Q: How does an antibody grip a surface where hydrophobic side chains lie among charged and polar ones? The target is a TrmB family transcriptional regulator from Archaeoglobi, possibly just one domain.

Target sequence: MMSIKQMAKTMDCKSFLQCFFGLNSEDVRVYEALSMGFERIEDISKFVGKKENSVYKSLQKLMISGLAYREKKVIEGGGYYFVYKPTPKSEIAREIENVLNELCEKVKSLMRDFLDSGPRLQGLRNLQ

Starting antibody Fv: VH: EVQLVESGAEVKKPGSSVKVSCMASGGSIRNYLISWVRQAPGQGLEWMGGILPAFDIINYAQKFQGRVTITADASTSTVYMELSSLRSEDTAVYYCARNFGLPLDPDDKDKTDVWGQGTTVTVSS VL: QSALTQPASLSGSPGQSITISCSGSSSIMRYNWGISWYQQHPGKAPKLIIYDDDERASGVSDRLSGSKSGTTASLTISGLQAEDEADYYCSSLGPNLVVVFGGGTKLTVL

Computed backbone of the complex, before any changes:
């Protein structure tokens, strides 16, 4: 596990996304497919070379992380299907900034607790 | 058929904490978003936070950040919500709910939304 | 203050149709898992009636229908009946599984 100190010196865009959003390499490839304009699971599956069920699980993870969203398309005569799209980068950037601000405030709070703590690190008990 | 059973009503003093349990019977909690929603007398629904155990995701509404803790015990199919530093404004009915619309398996037919019966928490001095 | 805006109250006569609106920002209304609607009668837990913008939950009358256009979702109840008198809430499930409820609409059937 790479320390935050090491990550600040060596992190690139891909490793940042994987670390920040908890994504594996397959998830990132699915995200890349969305960024290229692939919208349907079957098309994404062909592009990334993975089964549709695996792509579906990656899409769910991307949506939970705020990197993707879906739109329902209603079929004339009944039924529907979903198309998947990347979240606009401005929205992703806003989310990243919000999380970093929250982390910074949490770290500052823990740093104060550390400076005030005794020989046992009791002030650091709620780091999550 | 899934049911969510919450722990019983509680009367608390200001400044204390309350921990409400929500046990799922006849179904799973692992692959579902389990949310806590409260409703003060005469007021609307207010989401407090939720947990999706399969993804190790826990999130809280900003209003409750720092006061609420949600945990899950998969072995007992139980989710807990603890609210600390209670105030009179925290008097409400607290619901757990299994929210619809997050199927991890596309063939999963369990798309019904399930709510607990509600737990009344009264904060009075 | 709720990030989803609903009218506080609406009324209608038996047999009429009524539409409850639910509006929010693009981030809440578009980048989500779909808009849901809940019905709550006095003293009872909320009941899901619409999910995914326009899908009726099991056992819900076809008099109730949902739609979404742009940043506004709508719940329409046709052929109003006394049993439709209740509080109605829209909700959005968004990124990081954050749920937002509208402020609620009290529907009175006169």
């Amino acid at each position: 596990m790479m320390s935050i100190k090491q990550m600040a010196k060596t992190m690139d865009c891909k490793s940042f996304l994987q670390c920040f959003f908890g994504l594996n390499s397959e998830d990132v490839r699915v995200y890349e497919a969305l960024s290229m304009g692939f919208e349907r699971i079957e098309d994404i599956s062909k592009f990334v070379g993975k089964k549709e069920n695996s792509v579906y699980k990656s899409l769910q993870k991307l949506m939970i992380s705020g990197l993707a969203y879906r739109e329902k398309k209603v079929i004339e005569g009944g039924g529907y299907y979903f198309v998947y799209k990347p979240t606009p980068k401005s929205e992703i950037a806003r989310e990243i900034e919000n999380v970093l601000n929250e982390l910074c405030e949490k770290v500052k709070s823990l740093m104060r607790d550390f400076l005030d703590s005794g020989p046992r690190l009791q002030g650091l008990r709620n780091l999550q | 058929e899934v049911q969510l059973v919450e722990s019983g009503a509680e009367v608390k003093k200001p400044g204390s904490s309350v921990k409400v349990s929500c046990m799922a019977s006849g179904g799973s909690i692992r692959n579902y978003l389990i949310s806590w929603v409260r409703q003060a007398p005469g007021q609307g629904l207010e989401w407090m936070g939720g947990i999706l155990p399969a993804f190790d995701i826990i999130n809280y509404a900003q209003k409750f950040q720092g006061r609420v803790t949600i945990t899950a015990d998969a072995s007992t199919s139980t989710v807990y919500m603890e609210l600390s530093s209670l105030r009179s404004e925290d008097t409400a009915v607290y619901y757990c709910a299994r929210n619809f619309g997050l199927p991890l398996d596309p063939d999963d037919k369990d798309k019904t939304d399930v709510w607990g019966q509600g737990t009344t928490v009264t904060v009075s001095s | 203050q709720s990030a989803l805006t609903q009218p506080a109250s609406l009324s209608g006569s038996p047999g009429q149709s009524i539409t409850i609106s639910c509006s929010g920002s693009s981030s809440i209304m578009r980048y989500n898992w779909g808009i849901s609607w809940y019905q709550q009668h006095p003293g009872k837990a909320p009941k899901l009636i619409i999910y995914d913008d326009d899908e009726r939950a099991s056992g819900v009358s076809d008099r109730l229908s949902g739609s979404k256009s742009g940043t506004t979702a709508s719940l329409t109840i046709s052929g109003l009946q006394a049993e439709d008198e209740a509080d109605y809430y829209c909700s959005s499930l968004g990124p990081n599984l954050v749920v937002v409820f509208g402020g609620g609409t009290k529907l009175t059937v006169l």

A: It has to cover the greasy parts without stranding the charges. Every structure and outcome here comes from computation, not experiment. HC and LC mark the binder's heavy and light chains, each numbered sequentially; unprefixed residues belong to the target. Each candidate is compared with the template, the best design so far.

Q: How does LC Y31→F with LC L97→M fare?

A: Far worse, by prediction. In the template, LC Y31 rests against Y69, P88 and E91, and LC L97 against I64. The candidate loses a hydroxyl and a branched side chain and has no reliable pose, but neither change can be singled out.

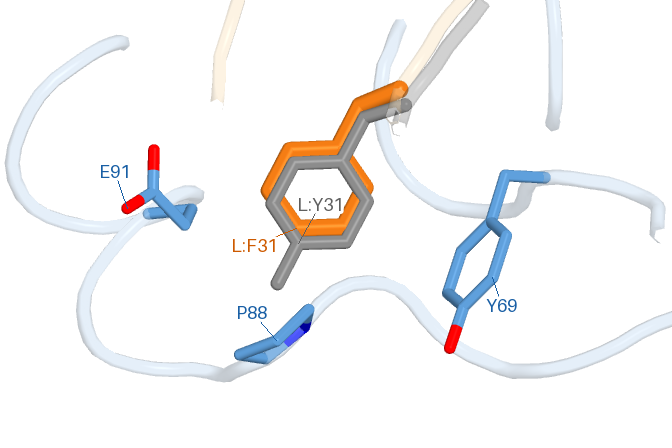
LC Y31→F beside Y69, P88 and E91, with the old side chain gray, the new one orange and target residues blue. Each close-up shows one of several predicted models, with close polar atoms joined by dashes; only those that persist from model to model count as bonds in the text.

Q: Does HC L102→R give the target a stronger partner?

A: No, a weaker one is predicted. The leucine only grazes Q60, yet with arginine the binder's placement becomes uncertain. A long, charged side chain may fit poorly here.

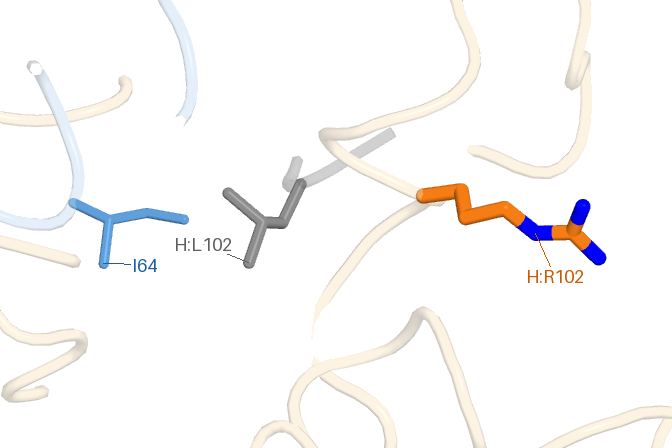
HC L102→R near I64, overlaid on the template's pose.

Q: Will HC L102→A with LC N32→R let the binder engage more strongly?

A: No, far less strongly in the model. The original residues merely brush Q60 and M63, respectively, and no dependable pose emerges. Such light contacts do not explain the drop.

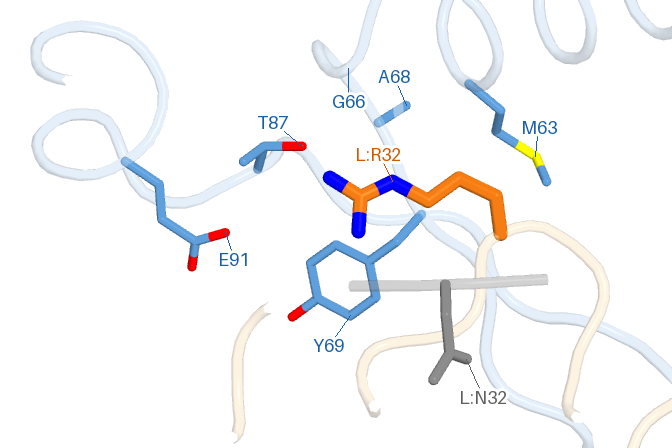
LC N32→R among M63, Y69, T87 and E91.

Q: Were the binder to carry LC D52→W, how would it fare?

A: Likely worse than the template. This CDR-L2 aspartate makes a salt bridge with R70 and a backbone hydrogen bond to K72. Tryptophan removes the charge and adds bulk, either of which could explain its unsettled pose.

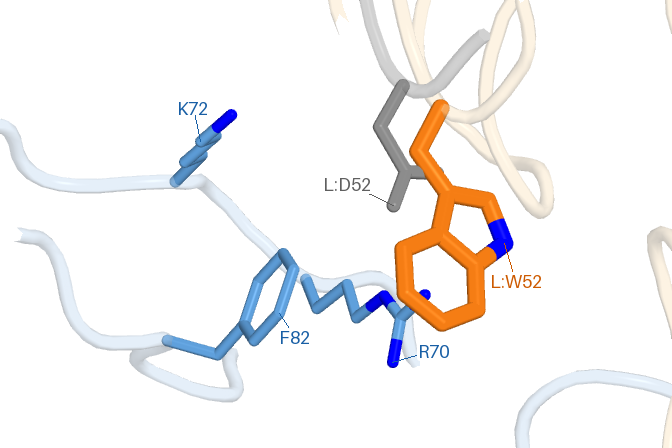
LC D52→W beside R70, K72 and F82.

Q: Is complex formation favoured by LC L97→N?

A: It is predicted to be heavily disfavoured. The CDR-L3 leucine lies against I64, whereas asparagine yields no convincing pose. A polar amide is probably a poor neighbour for that hydrocarbon side chain.

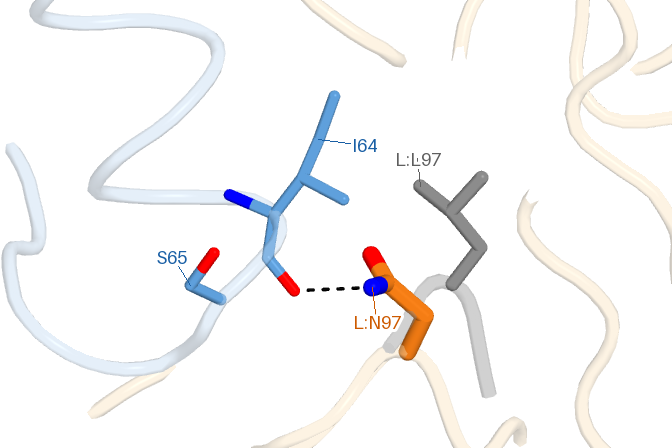
LC L97→N near I64 and S65.

Q: How does HC L104→F compare with the template?

A: It fares far worse in the prediction. This CDR-H3 leucine skims Y56 and Q60, and the candidate cannot be placed reliably. The ring may crowd the loop, though the contacts do not establish that.

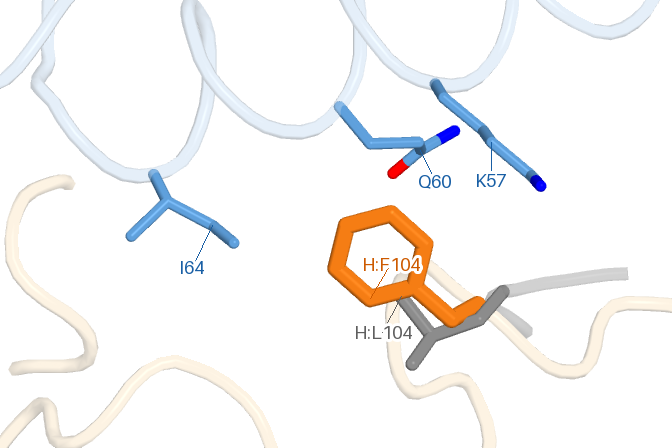
HC L104→F near K57, Q60 and I64.

Q: Do LC Y31→H and LC L97→N make a stronger partner?

A: No, a much weaker one is expected. No trustworthy pose replaces the tyrosine's packing with Y69, P88 and E91 or the leucine's with I64. The asparagine is already damaging alone, so histidine's effect is unknown.

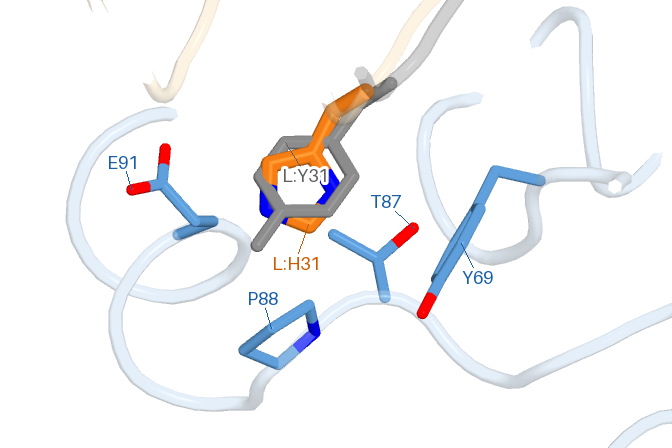
LC Y31→H near Y69, P88 and E91, overlaid on the template's pose.

Q: Will HC L104→F with LC Y31→F engage the target more strongly?

A: No, much less strongly, as modelled. The template's light touch on Y56 and Q60 and its packing around Y69 give way to an uncertain pose. HC L104→F could suffice to explain this, so it says little about the tyrosine's hydroxyl.

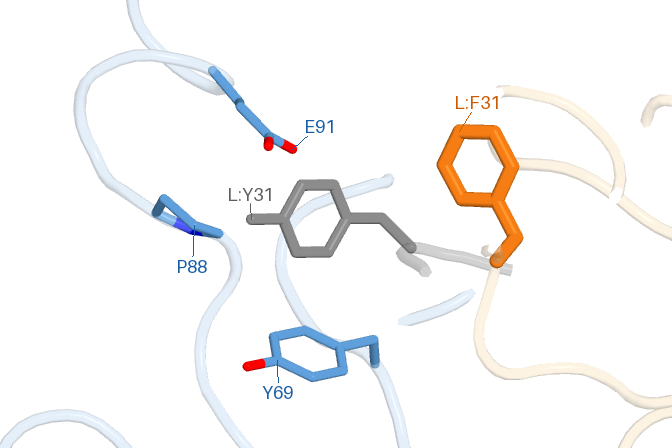
LC Y31→F with Y69, P88 and E91.

Q: How would the binder fare with LC R30→P?

A: Likely far worse. The arginine forms a salt bridge with E71, while the candidate has no settled pose. Proline removes the charge and restricts the backbone, possibly distorting CDR-L1.

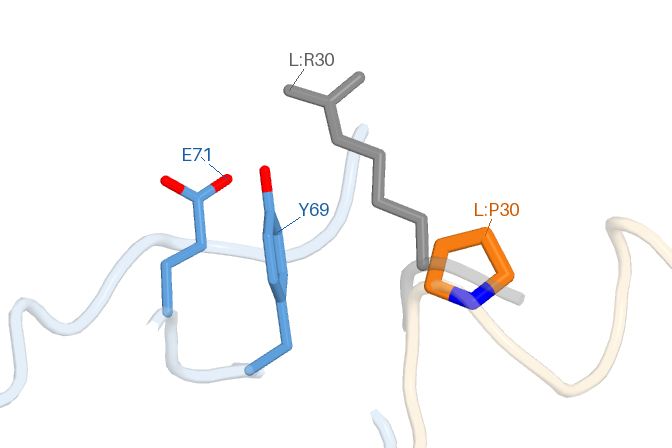
LC R30→P beside Y69 and E71.

Q: Does LC E55→L favour or disfavour the complex?

A: It favours it, by prediction, and this candidate becomes the template. The CDR-L2 position trades a salt bridge with K72 for packing against Y80. Covering an aromatic ring may be worth more than that ion pair, especially as LC D54 also pairs with K72.

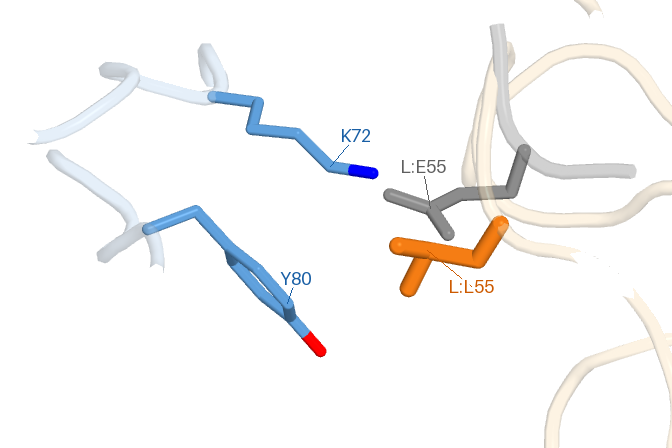
LC E55→L beside K72 and Y80.

Q: How does HC P106→S fare against this template?

A: Worse, in the model. Proline nestles against N53 and Y56, but serine keeps no lasting contact, suggesting that it offers too little packing surface. Elsewhere, HC L104 gains a backbone hydrogen bond to Q60, while LC W33 goes from hydrogen bonding with Q60 to packing against it.

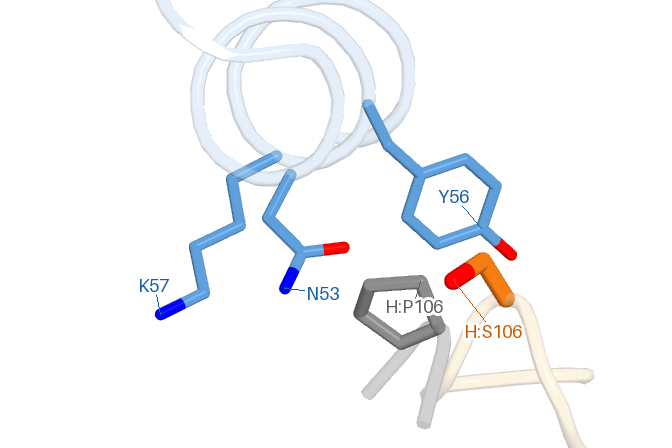
HC P106→S near N53, Y56 and K57.

Q: Does LC W33→D give the target a stronger partner?

A: No, a far weaker one is predicted. The tryptophan covers M63 and I64, hydrogen bonds to Q60 and has a backbone hydrogen bond to R70. Aspartate leaves no credible pose, plausibly because it puts a small charged group over a hydrophobic patch.

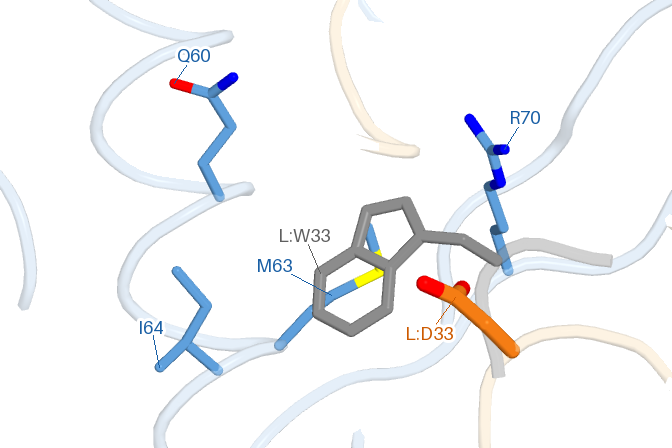
LC W33→D among Q60, M63, I64 and R70.

Q: Will HC F55→L let the binder engage more strongly?

A: Yes, more strongly by prediction, so it joins LC E55→L in the template. The CDR-H2 phenylalanine presses on K61 and I64, whereas leucine only brushes them, and the LC R30 salt bridge with E71 disappears. These contacts do not explain the gain.

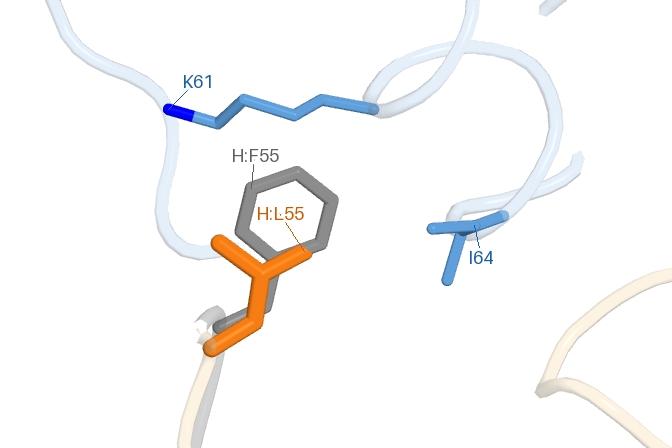
HC F55→L beside K61 and I64.

Q: Were it to carry HC P103→T and HC P106→F, how would it fare?

A: Likely better, and both enter the template. Threonine turns a glancing contact with Y56 into a backbone hydrogen bond. Phenylalanine keeps the packing with N53 and Y56 and reaches E52 instead of K57. HC L102 and HC L104 settle against Q60, while the HC D107 hydrogen bond to N53 and the LC D52 salt bridge with R70 are lost. Replacing two prolines may let CDR-H3 fit the helix better, but neither change earns the credit alone.

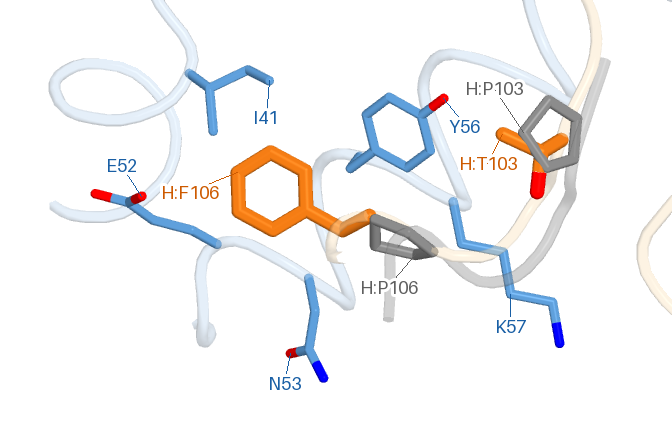
HC P103→T and HC P106→F near E52, N53, Y56 and K57.

Q: Is complex formation favoured by HC T103→I with LC Y31→R?

A: It is strongly disfavoured in the prediction. Isoleucine loses the backbone hydrogen bond to Y56. Arginine packs much as tyrosine does and forms a salt bridge with E91 in place of a hydrogen bond. HC F106 gains a backbone hydrogen bond to N53, but HC L102 stops packing with Q60, and LC R30 with Y69. The losses apparently outweigh the gains, though either change could be responsible.

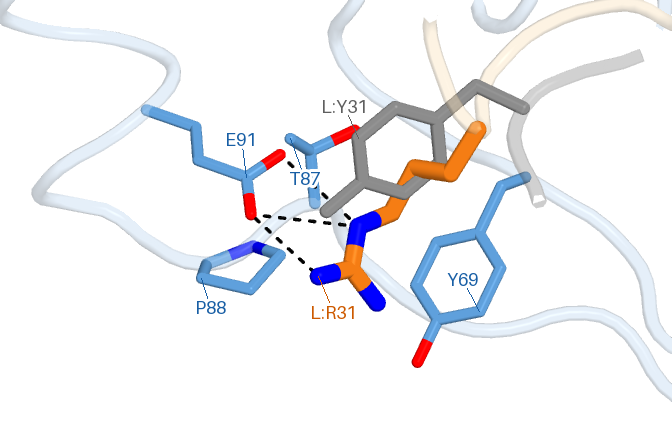
LC Y31→R beside Y69, P88 and E91.

Q: How does HC L102→V with LC L97→F fare?

A: Far worse, as computed. The shorter valine loses leucine's hold on Q60 and I64, and HC L104 also stops packing with Q60. Phenylalanine still meets I64. LC Y31 gains packing with P88, LC D52 a salt bridge with R70 and LC N96 a hydrogen bond to E95. Looser CDR-H3 packing may outweigh all that, although the two changes cannot be separated.

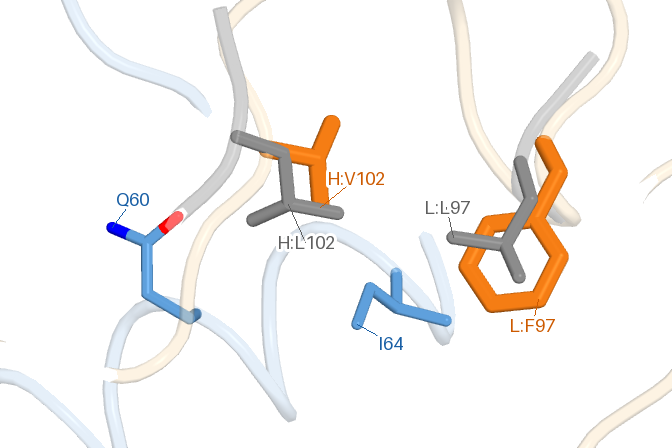
HC L102→V and LC L97→F near Q60 and I64.

Q: Which design is best overall?

A: The one carrying LC E55→L, HC F55→L, HC P103→T and HC P106→F. It is predicted to bind far better than the start, with a confidently modelled interface.

Its sequence: VH: EVQLVESGAEVKKPGSSVKVSCMASGGSIRNYLISWVRQAPGQGLEWMGGILPALDIINYAQKFQGRVTITADASTSTVYMELSSLRSEDTAVYYCARNFGLTLDFDDKDKTDVWGQGTTVTVSS VL: QSALTQPASLSGSPGQSITISCSGSSSIMRYNWGISWYQQHPGKAPKLIIYDDDLRASGVSDRLSGSKSGTTASLTISGLQAEDEADYYCSSLGPNLVVVFGGGTKLTVL

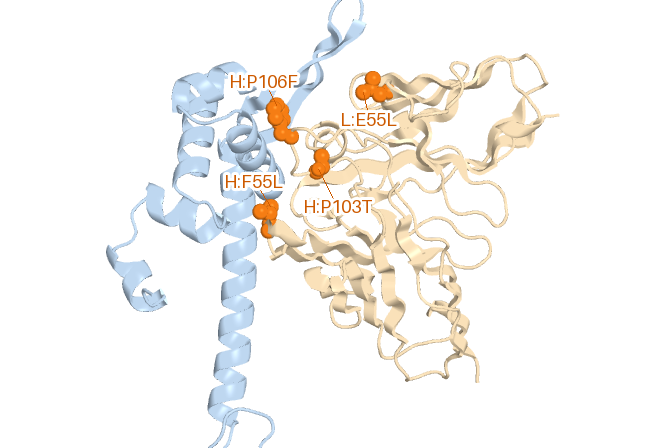
The final complex, with the target pale blue, the binder pale orange and side chains that differ from the start as orange spheres.

Q: What does this target want from a binder?

A: The predictions favour hydrophobic cover around Q60, M63 and I64, supplied by LC W33 and the leucines LC L97, HC L102 and HC L104. Nearby, they prefer leucine at HC 55 by K61 and at LC 55 against Y80, plus HC T103 and HC F106 together along Y56. Polar contacts complete the site: LC Y31 with E91, LC D52 and LC D54 with K72, and the LC N96 backbone with that of I64.

They argue against aspartate or asparagine in place of the nonpolar contacts with I64, arginine at HC 102, phenylalanine at HC 104, serine at HC 106, proline at LC 30 and tryptophan at LC 52. Salt bridges alone are a poor guide, since candidates here can lose one and improve, or gain one and fall behind.